The target is phosphoribosyl-AMP cyclohydrolase.

Target sequence: MEARPLATPEEAWRIASSLRYRHIEGTVVAVVQDVETKEVLMVGHMDPIAVVLTLTTGLAHYYSTTRKRIWLKGETSGHYQIVKEFRSDCDGDAVVIKVVQIGAACHTGSRSCFESKYSLIKALKLSLRHG

Starting nanobody, numbered sequentially along the chain: QVQLQESGGGLVQAGGSLRLSCAASGRTSSISLMGWFRQAPGTEREFVAAIGWNGDYTYYADSVKGRFTISIDKAKNTVYLQMNSLKPEDTAVYYCAALASSTRRGAYQYWGQGTQVTVSS

Every structure here is computed, and every verdict on binding is a prediction drawn from those structures rather than a measurement.

## Round 1: L99->I + T103->P

In terms of predicted binding, L99->I + T103->P is an improvement over the starting design. Both swaps are in the binder's CDR3. L99 lies against target W13, A16, S17 and P48, and isoleucine keeps that hydrophobic seat, apart from A16. T103 rests on target I24 and E25, whereas proline only skims the stretch from Y21 to G26.

Branched isoleucine and cyclic proline may stiffen CDR3, but the contacts show no obvious gain and neither swap can be credited alone. Both are carried forward.

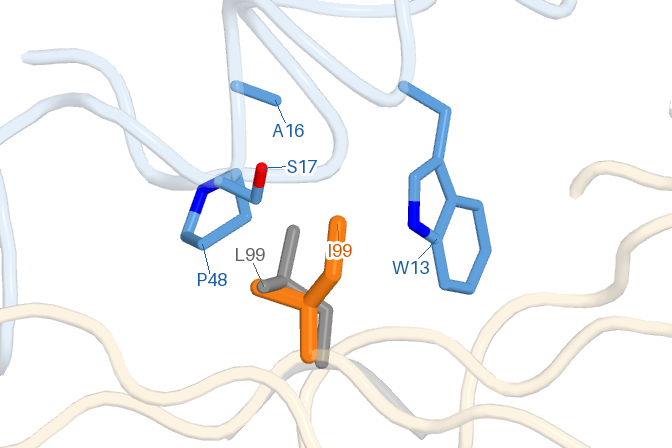
L99->I beside target W13, A16, S17 and P48, with the old side chain gray, the new one orange and the target's residues blue. Each close-up shows one of several predicted models, with close polar atoms joined by dashes; some don't hold up in repeat predictions, and the text doesn't count them.

## Round 2: Y59->V + Q109->V

Y59->V + Q109->V gives a worse predicted binder. In CDR2, valine still meets target P9 and V52, as Y59 does. In CDR3, Q109 hydrogen-bonds to target W13 and leans on S17, while valine has no polar group for that bond and hardly reaches S17. The missing bond is a plausible cause, though the smaller side chain at 59 may also matter. Neither swap is kept.

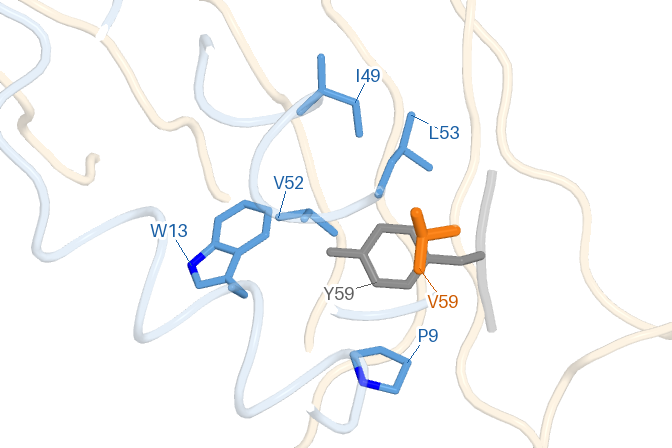
Y59->V with target P9, W13, I49, V52 and L53.

## Round 3: S101->W

Our model estimates that S101->W greatly diminishes binding. The small CDR3 serine sits against target Y21 and P48. With tryptophan, the complex cannot be modelled reliably, so there are no new contacts to read. The large indole ring probably lacks room between those residues. S101 stays.

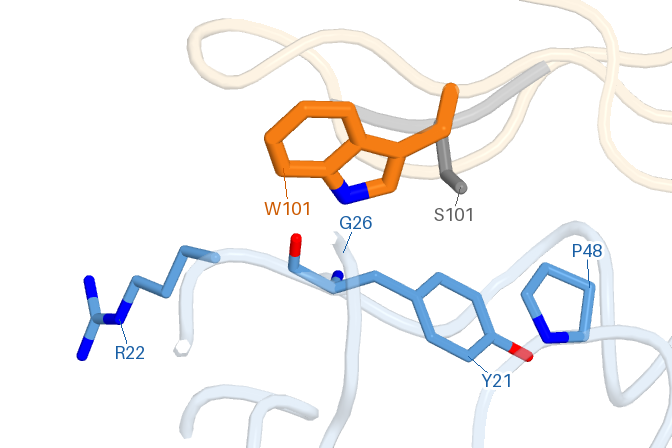
S101->W with target Y21, R22, G26 and P48.

## Round 4: A97->I

Once A97->I is made, the predicted interaction with the target is severely undermined. A97, at the base of CDR3, touches target W13 with only a methyl group, and the variant has no dependable docked position. Isoleucine likely takes up space that the target's ring needs, even though it is hydrophobic. A97 stays.

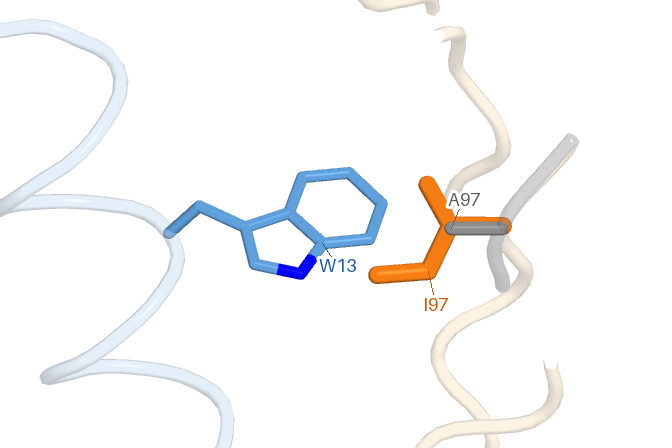
A97->I near target W13, with the variant laid onto the earlier design's pose.

## Round 5: S32->L

For predicted binding, S32->L is a large step backward from the running best. Serine and leucine at this CDR1 position both contact target P48. Elsewhere, binder Y59 picks up target L53 and binder S101 loses target Y21. The extra bulk may nudge the nanobody out of its fit, although these small changes do not fully explain so large a drop. S32 stays.

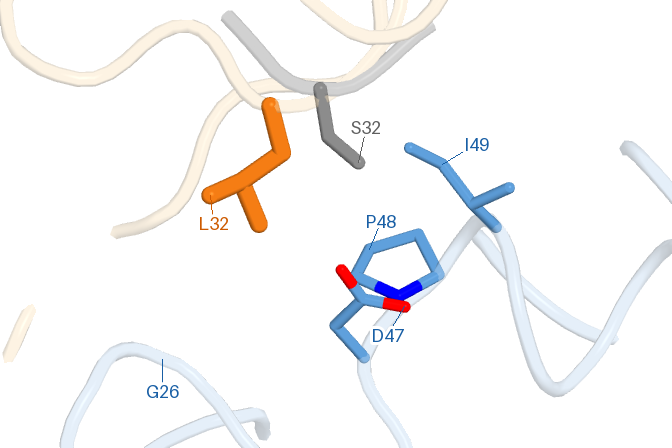
S32->L with target G26, D47, P48 and I49.

## Round 6: G35->D

G35->D makes a far worse predicted binder. G35, in CDR1, lies just within reach of target W13, and with aspartate the model finds no convincing arrangement of the complex. Having no side chain, glycine presumably leaves room for the ring. Aspartate would crowd it and bury a charge in largely nonpolar surroundings. G35 stays.

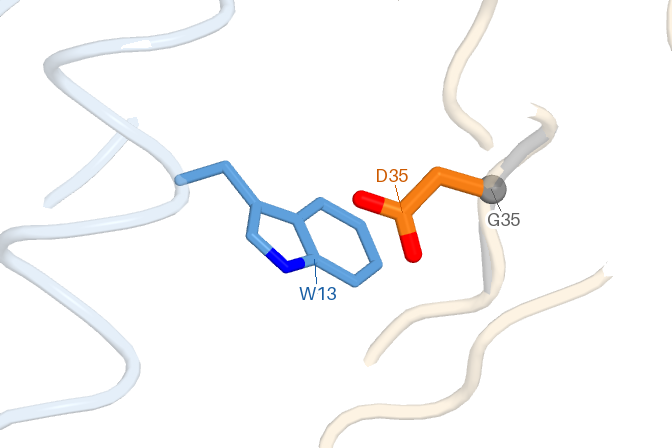
G35->D near target W13, with the variant superposed on the earlier design's pose.

## Round 7: Q109->E

Our model estimates that Q109->E boosts binding. Glutamate keeps glutamine's hydrogen bond to target W13 and its contact with S17. The two side chains are nearly the same shape, but a charged carboxylate is a stronger acceptor for a donor such as the tryptophan NH. That could account for a gain that the unchanged contacts do not explain. E109 joins the running best.

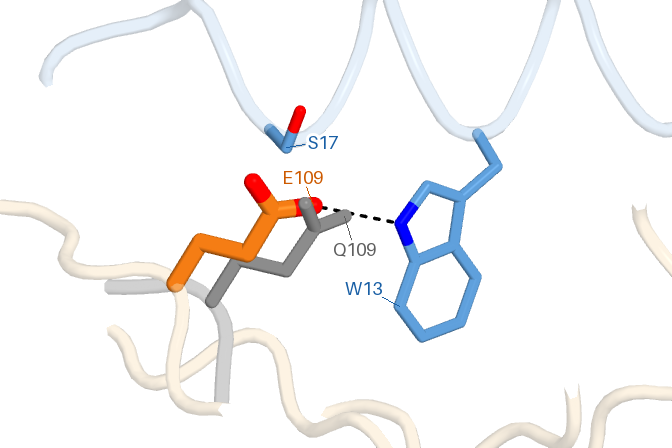
Q109->E with target W13 and S17.

## Round 8: L33->T + P103->T

With L33->T + P103->T in place, the predicted interaction is badly weakened. L33, in CDR1, spans target W13, P48 and I49, linking two helices, while P103 only brushes the target loop. The variant yields no trustworthy pose.

The starting design docks with threonine at 103, so suspicion falls on 33, where a shorter, polar side chain would cover the hydrophobic patch poorly. The pair does not prove this, and both swaps are dropped.

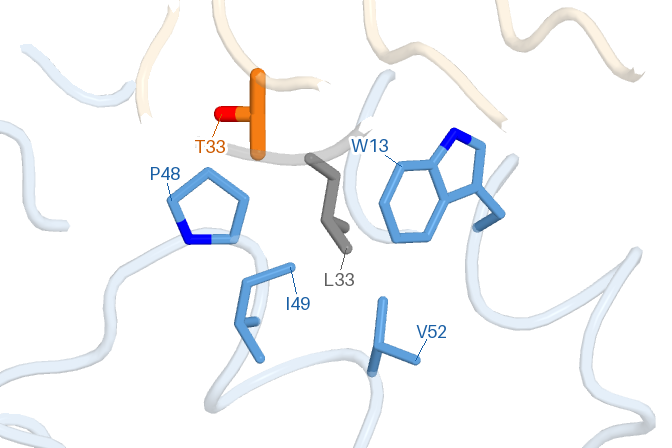
L33->T with target W13, P48, I49 and V52.

## Round 9: Y57->V

In predicted binding, Y57->V is a step down from the running best. The CDR2 tyrosine covers target I49 and L53 and extends to I70 on a strand. Valine keeps the first two but falls short of I70, and binder L33 loses target P48. Shorter reach or a disturbed fit nearby could be responsible. Y57 stays.

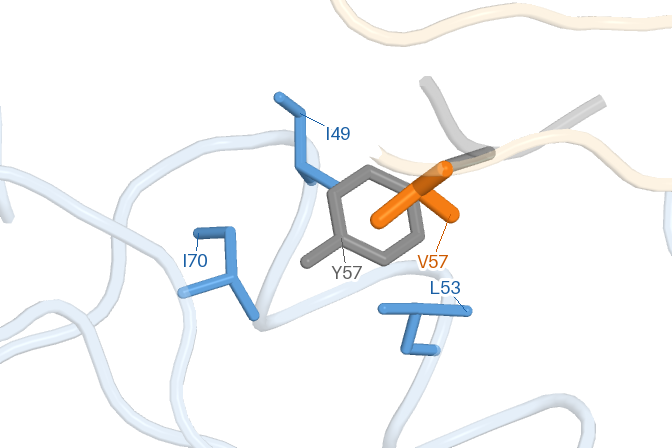
Y57->V with target I49, L53 and I70.

## Round 10: Y59->W

Y59->W produces a much better predicted binder. Tyrosine touches target P9 and V52. Tryptophan holds both, extends over L53 and T56, and forms a hydrogen bond to T56. Its broader ring appears to suit this mostly nonpolar helical surface, with the indole NH offering a partner for the threonine. W59 is carried forward.

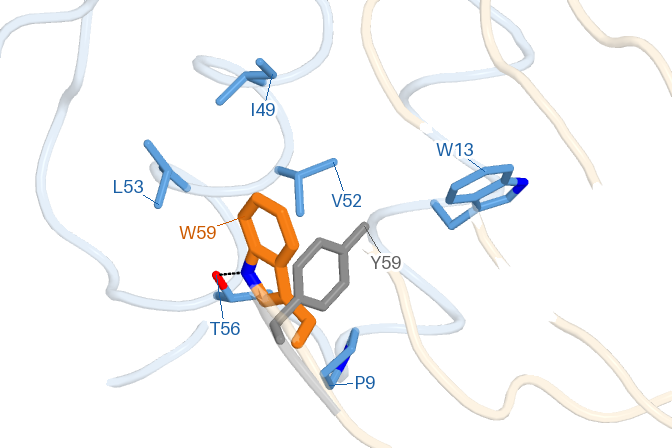
Y59->W with target P9, W13, I49, V52, L53 and T56.

## Round 11: W59->Y + I99->S

Our model estimates that W59->Y + I99->S sharply reduces binding. Returning to tyrosine gives up target L53 and T56, hydrogen bond included. Serine at 99 still touches target W13 and gains a hydrogen bond to S17, but loses isoleucine's contacts with A16 and P48. The nanobody shifts, and its S101 also leaves P48.

Round 10 suggests that removing tryptophan could explain much of the drop, so serine's share is unknown. Its new bond does not rescue the pair, and neither swap is kept.

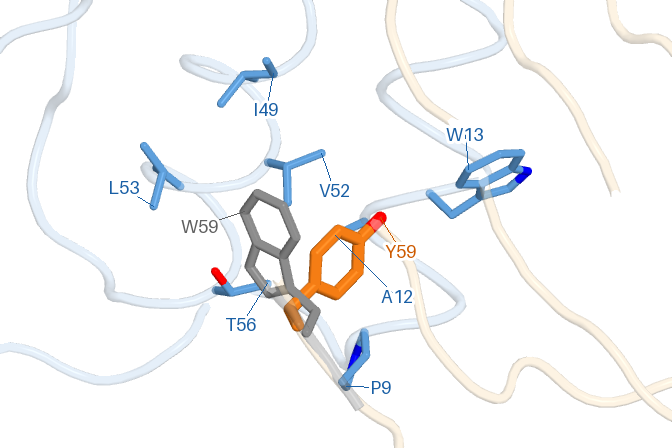
W59->Y with target P9, A12, W13, I49, V52, L53 and T56.

## Round 12: S32->I + E109->T

Once S32->I + E109->T is made, the predicted interaction is undermined. Isoleucine at 32 adds target I49 to the existing P48 contact, and threonine at 109 hydrogen-bonds to both target W13 and S17. However, binder L33 loses P48 and I49, and binder I99 loses A16.

As in round 5, a larger residue at 32 comes with losses elsewhere, which suggests crowding. Losing the charge at 109 may also contribute. Both swaps are set aside.

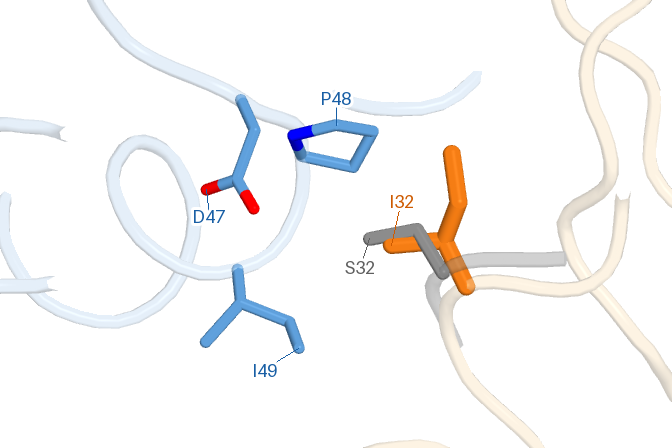
S32->I with target D47, P48 and I49.

## Round 13: P103->K

In terms of predicted binding, P103->K is neither a gain nor a loss relative to the running best. Proline grazes target Y21 and R22. Lysine reaches along the loop to E25, but just as lightly and without a salt bridge. This position seems to lie at the rim of the interface, where the side chain matters little. P103 stays.

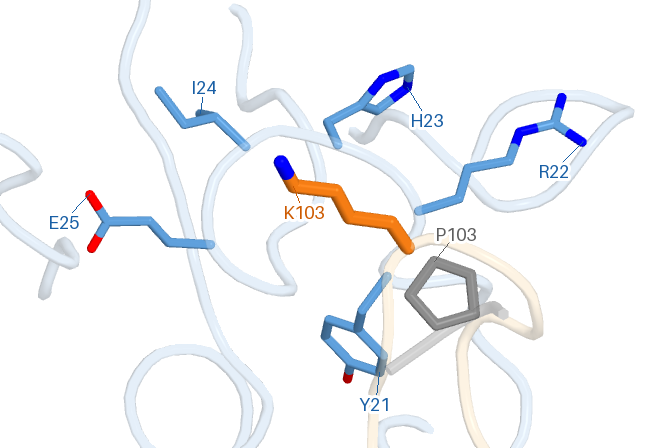
P103->K with target Y21, R22, H23, I24 and E25.

## Round 14: Y57->G + S101->P

Y57->G + S101->P brings essentially no change in predicted binding. Glycine gives up tyrosine's hold on target I49 and L53, while proline keeps serine's contacts with target Y21, G26 and P48. Compact proline appears to fit where tryptophan does not.

The result is surprising, given that valine at 57 hurts. Proline may offset a loss, or Y57 may matter less now that binder W59 also covers L53. The running best is unchanged.

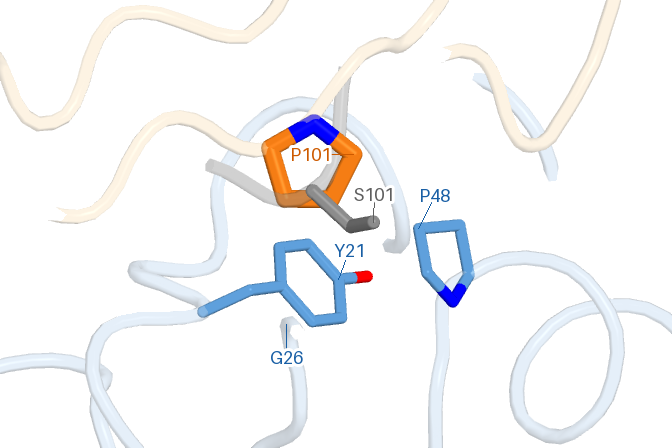
S101->P with target Y21, G26 and P48.

## Round 15: Y57->F + W59->Y

Our model estimates that Y57->F + W59->Y greatly weakens binding. Both new rings contact only target L53, so position 57 loses I49, and position 59 loses P9, V52 and the hydrogen-bonded T56. Binder L33 gains target V52 and binder A107 gains S17, but binder L33, F47 and A50 lose target P48, E10 and W13, respectively.

Removing W59 is again a likely major cause, and the role of the tyrosine hydroxyl at 57 cannot be separated out. Neither swap is kept.

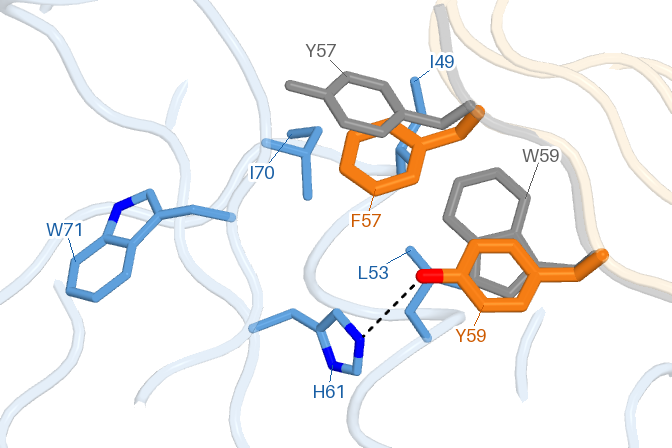
W59->Y + Y57->F with target I49, L53, H61, I70 and W71, the old binder laid onto the new pose.

## The resulting design

The best design overall comes from round 10 and carries Y59->W + L99->I + T103->P + Q109->E. It is predicted to bind far better than the start, with a confidently modelled interface.

Final sequence: QVQLQESGGGLVQAGGSLRLSCAASGRTSSISLMGWFRQAPGTEREFVAAIGWNGDYTWYADSVKGRFTISIDKAKNTVYLQMNSLKPEDTAVYYCAAIASSPRRGAYEYWGQGTQVTVSS

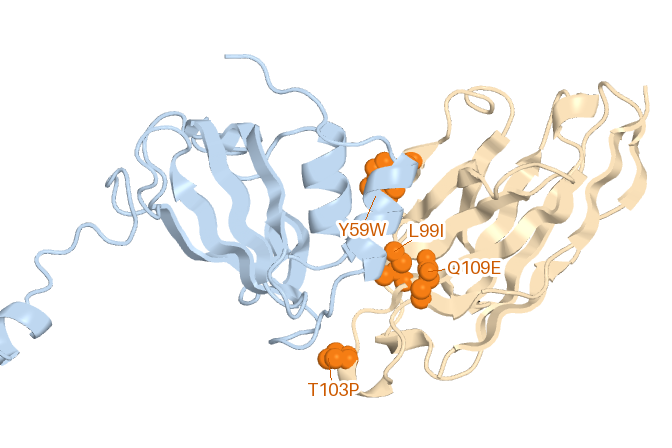
The whole final complex, with the target pale blue, the binder pale orange and the side chains that differ from the start as orange spheres.

## What this target wants

The predictions favor a binder that encloses target W13 and covers the neighboring helix from P48 to T56. Binder L33, F37, A50, A97 and I99 form the nonpolar surround for W13, with L33 and I99 also reaching P48, while framework F47 meets target P9 and E10. The clearest preferences are tryptophan at binder position 59, for broad coverage and a hydrogen bond to target T56, and glutamate at 109, for a hydrogen bond to target W13.

The models also favor small residues at the binder's tight spots: serine at 32, glycine at 35, alanine at 97, and serine or possibly proline at 101. Avoid bulk there, and charge at 35. Keeping 33 and 99 hydrophobic is prudent, though polar replacements are tested only in pairs. Tyrosine is a reasonable default at 57 but may be dispensable, and 103 accepts either proline or lysine.